The target was a DUF4783 domain-containing protein from Bacteroidota, and the sequence used may represent a single domain of it. Its binding site lay mostly on β-strands, where aromatic and aliphatic side chains were bordered by charged ones and a glycine-containing loop.

Target sequence: MIIPILFFYSFSLFSLSDKTKDNIPEVIITAIKTGNAKELAKYFNQNVELVILNQEDVYSKAQAELIIKDFFAKNTPSDFSVLHQGGKEGARFAVGEIKTNNGNYRIFFLLKIINEQPYIHQFRVEKQ

Starting minibinder, 88 residues: QSVREILEVIPPRFRRLAERFRRALRNPDDDDDIDLIAEFPRWVARFTEEVPNGGGPEDRELAYEFLDKMFEILLKLFEILRRRRRRQ

The binder's third and fourth helices faced target F93, V95, F108 and L110, with H84, K88 and R124 nearby. Each design made one or more swaps in the template, the best design up to that point. All structures and outcomes here were computational predictions, not laboratory measurements.

## Design 1: L75F

With L75F, predicted affinity decreased sharply. In the template, this helix 4 leucine rested against target K88 and A91, whereas the variant could not be placed on the target with confidence. A larger, rigid ring may have fitted poorly beside the loop.

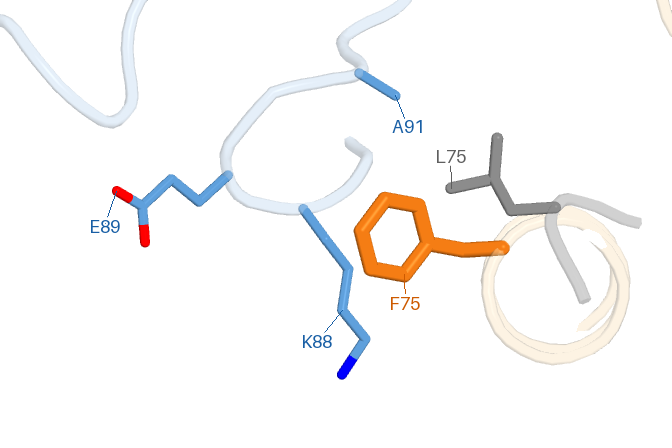
L75F beside target K88, E89 and A91, with the old side chain gray, the new one orange and target residues blue. Only one of the repeated predictions is pictured each time, with dashes for its possible hydrogen bonds; a bond that most other predictions lack is treated as absent in the text.

## Design 2: L75A

L75A was disfavored by the calculation, though less severely than L75F. Again no reliable binding mode emerged. A methyl group probably could not reach K88 and A91 as leucine had, so the position seemed sensitive to size in both directions.

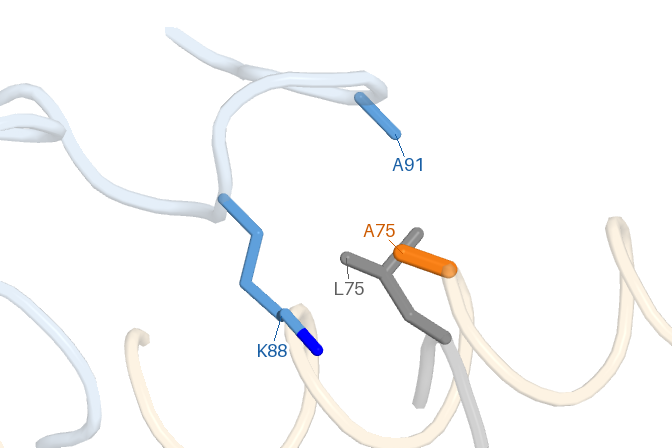
L75A with target K88 and A91.

## Design 3: F71R

F71R brought a large predicted loss. On helix 4, F71 had lain across target G87, A91, R92, F93 and L110, and with arginine the docking became uncertain. Glycine and alanine leave room for a flat ring to approach the backbone. A flexible, charged side chain was probably a poor substitute on this largely nonpolar patch.

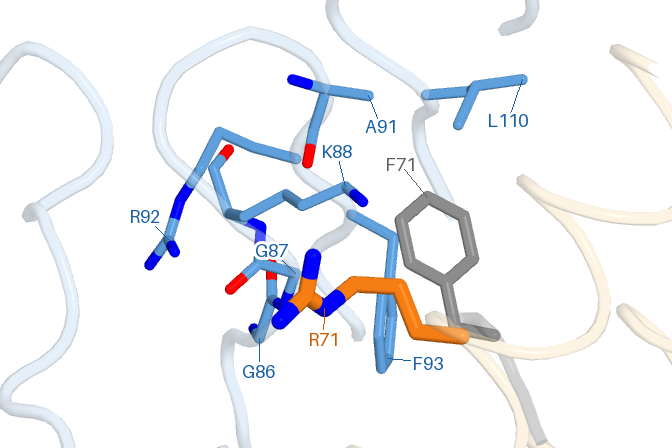
F71R, laid onto the earlier pose, with target G86, G87, K88, A91, R92, F93 and L110.

## Design 4: R26P and E72A

The modelled interface deteriorated when R26P and E72A were combined, and its geometry was left in doubt. Binder R26, in helix 2, had made no lasting target contact, while E72 in helix 4 had only grazed target K88. Proline may have disturbed its helix, or losing the acid may have removed an attraction to the lysine.

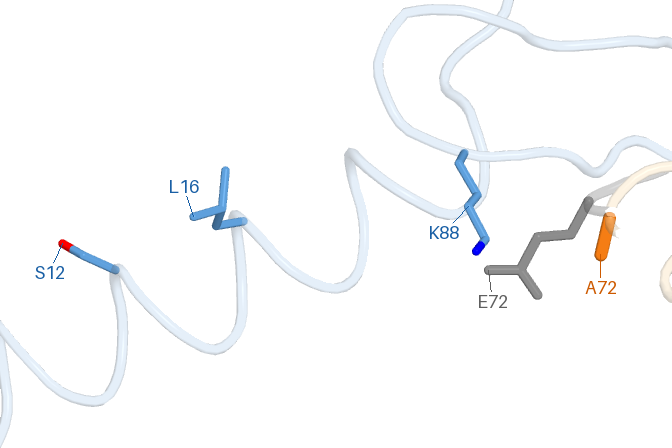
E72A with target S12, L16 and K88.

## Design 5: F40I

F40I came out far behind in the prediction. The helix 3 phenylalanine had packed against target F93 and F108, and the isoleucine variant found no convincing placement. Isoleucine is also hydrophobic, but it is shorter and branched, and probably could not reproduce the fit of a ring against two other rings.

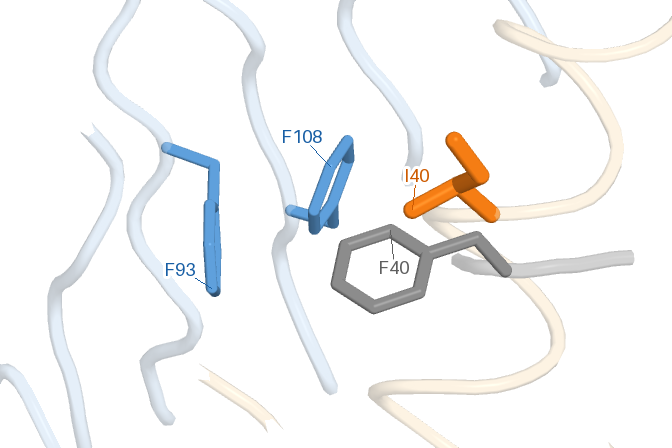
F40I with target F93 and F108.

## Design 6: V44N, E49V, Y64F and F71M

Together, V44N, E49V, Y64F and F71M were strongly disfavored by the calculation. On helix 3, V44 had covered target V95 and F108, and binder E49 had brushed target R106. On helix 4, Y64 had met target H84, and F71 had occupied the patch around target F93. No dependable pose survived. A polar amide at 44 and the missing ring at 71 were plausible causes, but neither was tested alone.

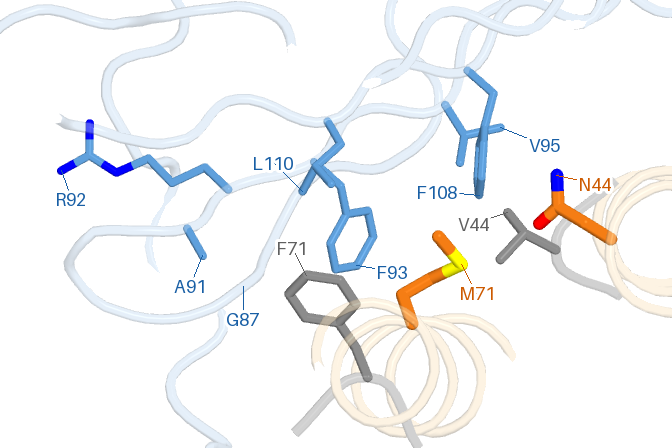
F71M and V44N with target G87, A91, R92, F93, V95, F108 and L110.

## Design 7: A38S and A45M

Predicted affinity increased with A38S and A45M, both in helix 3. A45 had scarcely reached target R106 and E126, but methionine packed against both, as well as I107, F108 and R124. Position 38 had no persistent contact before or after, and the binder shifted on the target.

Charged side chains have nonpolar stems, which a longer hydrophobic residue can lie against. This made M45 the likelier source of the gain, although the swaps were not separated. The design became the template.

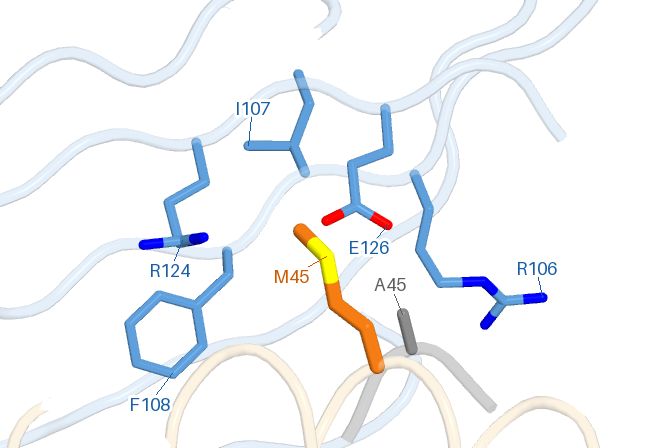
A45M with target R106, I107, F108, R124 and E126.

## Design 8: Q1S and F40L

Pairing Q1S with F40L produced a large predicted loss and an unresolved binding mode. Q1, at the binder's N-terminus, had no regular contact with the target, whereas F40 leaned on target F93 in the new template. The earlier isoleucine result pointed suspicion at the lost ring.

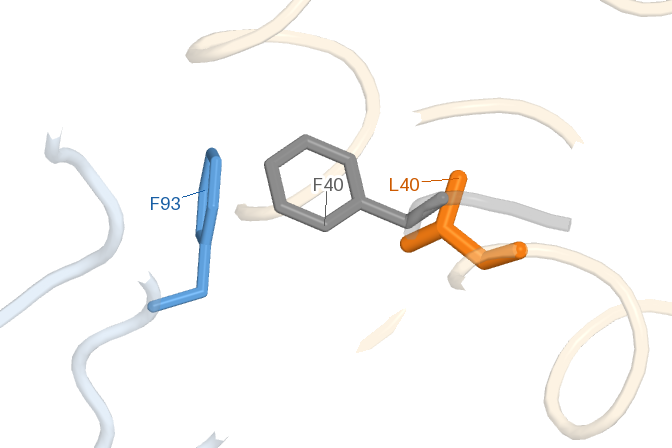
F40L with target F93.

## Design 9: A18G and M70A

The design carrying A18G and M70A came out behind in the prediction. Neither position 18 in helix 2 nor position 70 in helix 4 engaged the target in either version, so contacts did not explain the result. Glycine tends to destabilize helices, and trimming methionine may have loosened the binder's own packing.

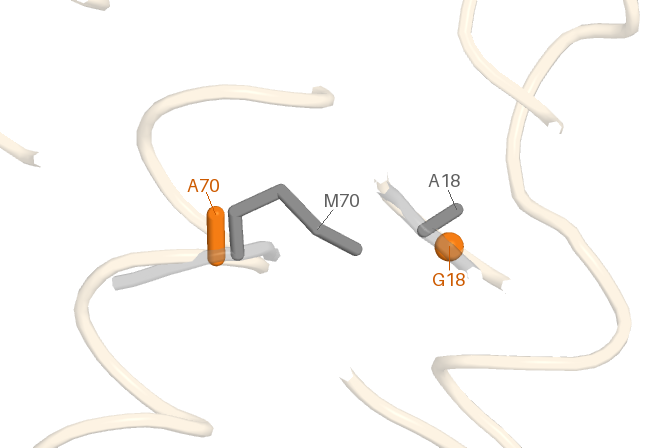
M70A and A18G, with the old binder laid onto the new pose and no target residue close enough to draw.

## Design 10: F40L

F40L alone made the modelled interface deteriorate drastically. The template's contact with target F93 gave way to an uncertain placement, showing that this swap was enough for a loss like that of design 8. Leucine did no better than isoleucine, suggesting that hydrophobicity without a ring was insufficient here.

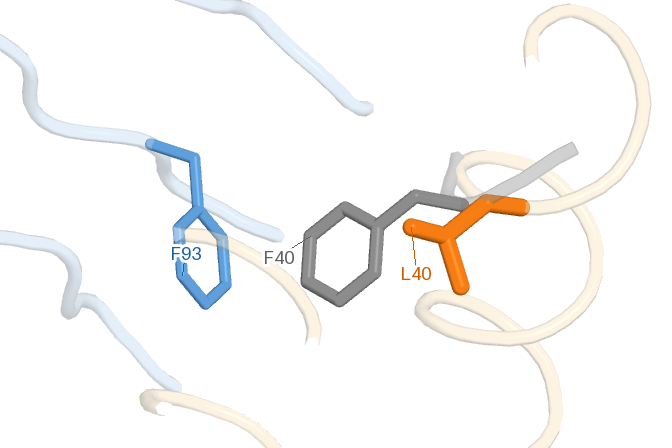
F40L, as a single swap, with target F93.

## Design 11: V3I, I6T, E65D and M70S

For V3I, I6T, E65D and M70S together, predicted affinity decreased. Positions 3 and 6 in helix 1 and positions 65 and 70 in helix 4 all lacked sustained target contacts, before and after. Any effect was presumably indirect, perhaps because threonine, aspartate and serine are relatively poor helix formers.

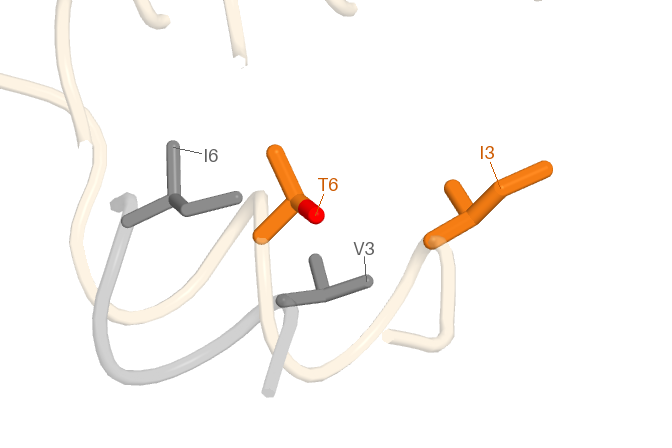
V3I and I6T, with the old binder laid onto the new pose and no target residue within drawing range.

## Design 12: L75T

The calculation disfavored L75T. Leucine had packed on target A91, whereas threonine was modelled against F8 and F11, near the target's N-terminus and outside the original site. These new contacts brought no net benefit. Being short and partly polar, threonine probably lacked leucine's fit beside A91.

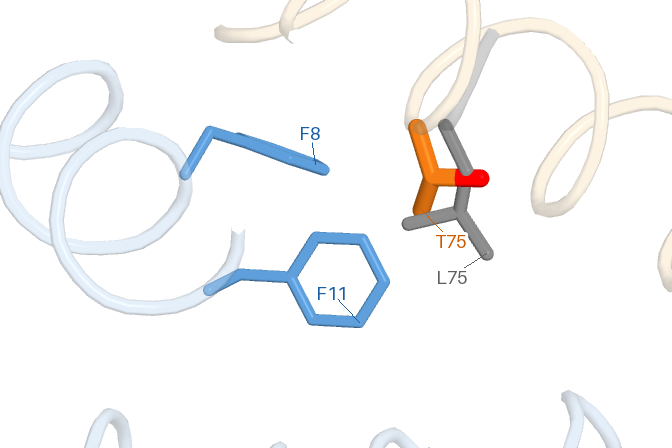
L75T with target F8 and F11, the old binder laid onto the new pose.

## Design 13: L25R

L25R led to a predicted loss. Neither side chain at this helix 2 position touched the target consistently, leaving no direct explanation. If the leucine helped hold the helices together, a charge in its place could have unsettled the fold.

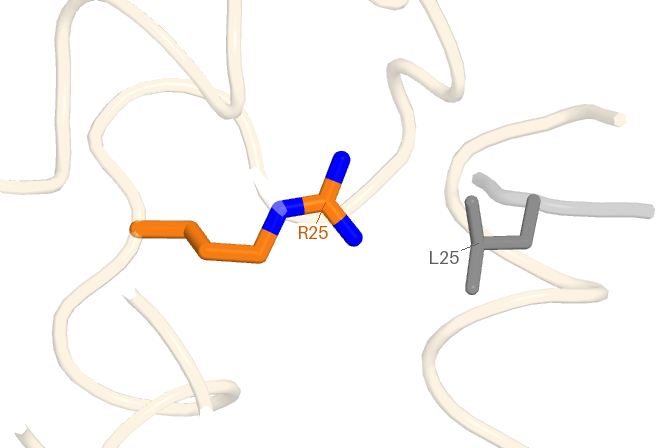
L25R, with the old binder laid onto the new pose and no target residue near enough to show.

## Design 14: F40Y

Predicted affinity was essentially unchanged by F40Y. Tyrosine made only glancing contact with target F93, and binder V44 lost its own contact with that residue. Even so, tyrosine was tolerated where leucine and isoleucine were not, which suggested that an aromatic ring mattered more than the exact contact with F93. The template kept F40.

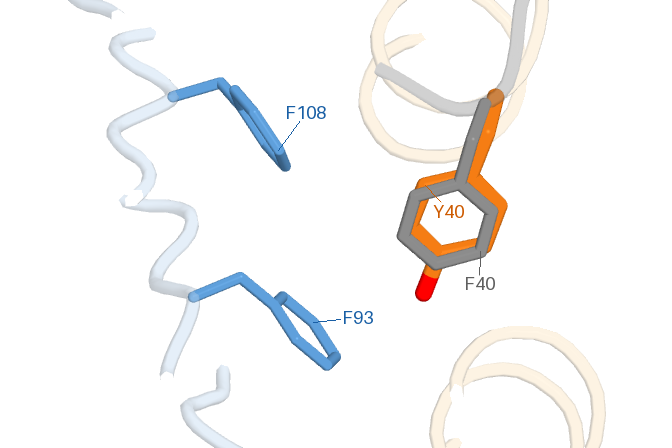
F40Y with target F93 and F108.

## Design 15: V3A and A18I

V3A with A18I came out about level in the prediction. Both positions, in helices 1 and 2, remained without stable target contacts. Elsewhere, binder L75 regained its packing against target K88, with no evident benefit. The swaps were not carried forward.

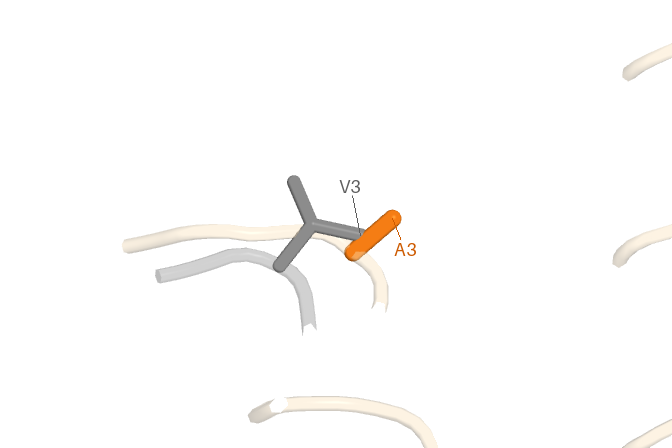
V3A, with the old binder laid onto the new pose and no target residue close enough to appear.

## Design 16: L7F and E72K

With L7F and E72K, the modelled interface deteriorated. Position 7 in helix 1 had no firm target contact in either form. Binder E72 had packed against target K88, and lysine kept that contact while bringing two positive charges together. Repulsion was a reasonable explanation, though a contribution from L7F could not be excluded.

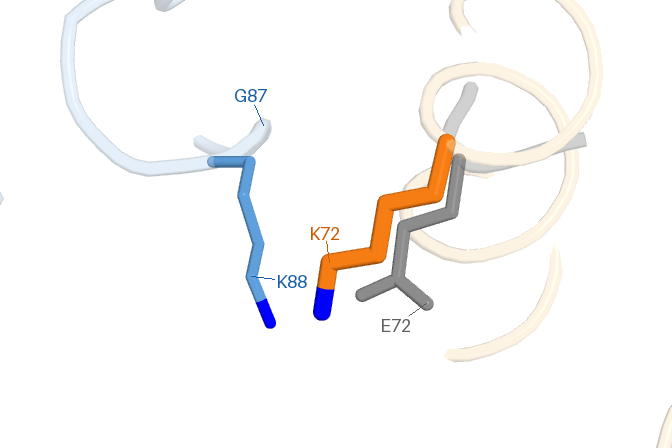
E72K with target G87 and K88, the old binder laid onto the new pose.

## Design 17: V3A and F40L

Combining V3A with F40L caused a steep decrease in predicted affinity. V3 had stood apart from the target while F40 lay on target F93, and the variant had no trustworthy pose. Since V3A had been tolerated in design 15 and F40L was damaging alone, the missing ring was the probable cause.

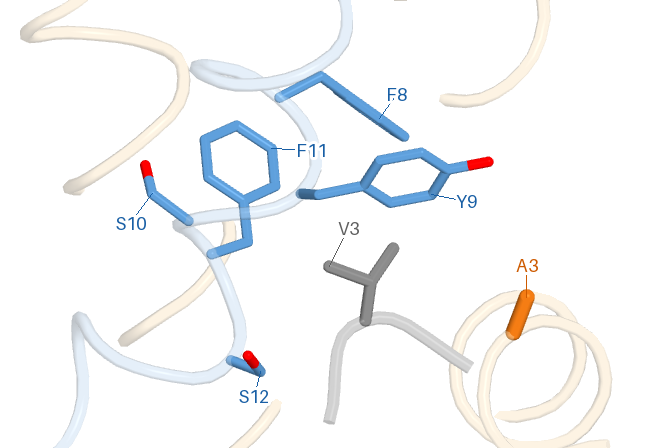
V3A, laid onto the earlier pose, with target F8, Y9, S10, F11 and S12.

## Design 18: P41A, M45I, Y64F and F78I

The combination of P41A, M45I, Y64F and F78I was favored by the calculation. Like the proline, A41 packed on target F108 and R124. I45 retained methionine's contacts with R106, F108, R124 and E126, but not I107. F64 still met target H84, and position 78 in helix 4 stayed out of regular contact.

The binder shifted again, bringing its I34 against target E49 and its I37 against target L110 and Q122. Replacing proline restores a backbone hydrogen-bond donor and may have let helix 3 settle along the strands, but no swap could be credited individually. This became the template.

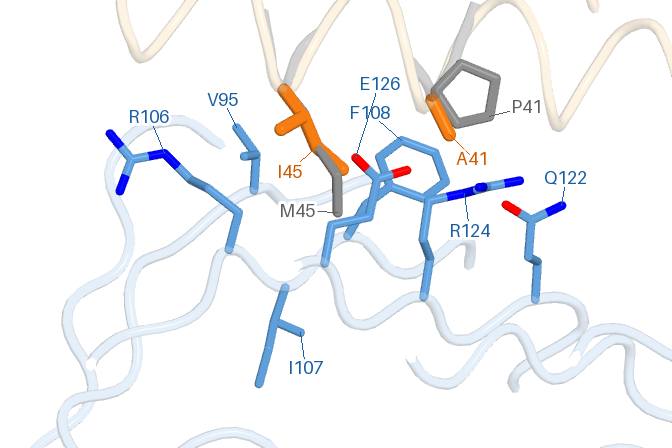
M45I and P41A with target V95, R106, I107, F108, Q122, R124 and E126.

## Design 19: I34N

I34N gave a predicted gain and was kept. Both side chains at this helix 3 position packed against target E49, so the contacts alone did not account for it. A polar amide probably suited the neighboring carboxylate better than a hydrocarbon did, although no hydrogen bond between them was identified.

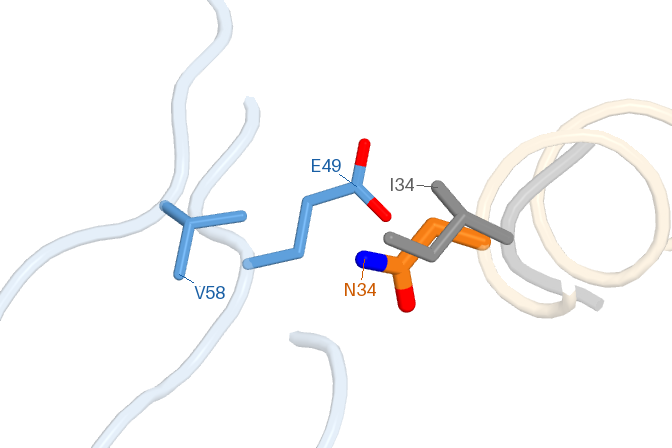
I34N with target E49 and V58.

## What the predictions favored

Design 19 was the best overall, with a confidently modelled interface and a large predicted gain over the start. It carried I34N, A38S, P41A, A45I, Y64F and F78I.

Final sequence: QSVREILEVIPPRFRRLAERFRRALRNPDDDDDNDLISEFARWVIRFTEEVPNGGGPEDRELAFEFLDKMFEILLKLIEILRRRRRRQ

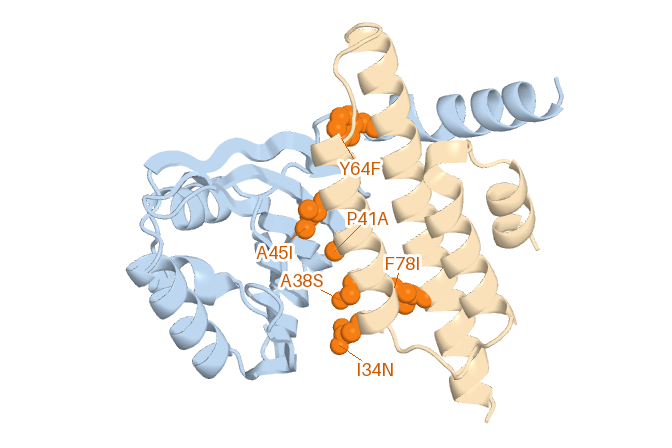
The final complex, with the target pale blue, the binder pale orange and side chains that differ from the start as orange spheres.

The predictions favored a nonpolar center held by two helices. Binder position 40 called for an aromatic ring, phenylalanine or tyrosine, facing target F93 and F108. Phenylalanine suited position 71, over the patch from target G87 to F93, and leucine suited position 75, beside K88 and A91. Binder I37, A41, V44 and L67 extended this packing. The favored designs also had a substantial hydrophobic side chain at 45, against target F108 and the stems of R106, R124 and E126.

At the rim, the calculation preferred asparagine to isoleucine at binder position 34. In the final model, binder S38 hydrogen-bonded to target E49, Q122 and R124, T48 to target R106, and D68 to target H84, against which F64 also packed. Like charges remained between binder R42 and target R124, and between binder R82 and target K112, but their cost was untested.

The predictions argued against aliphatic residues at binder position 40, arginine at 71, and phenylalanine, alanine or threonine at 75. More tentatively, they discouraged a positive charge facing target K88, and swaps away from the interface that could weaken the binder's helices or their packing.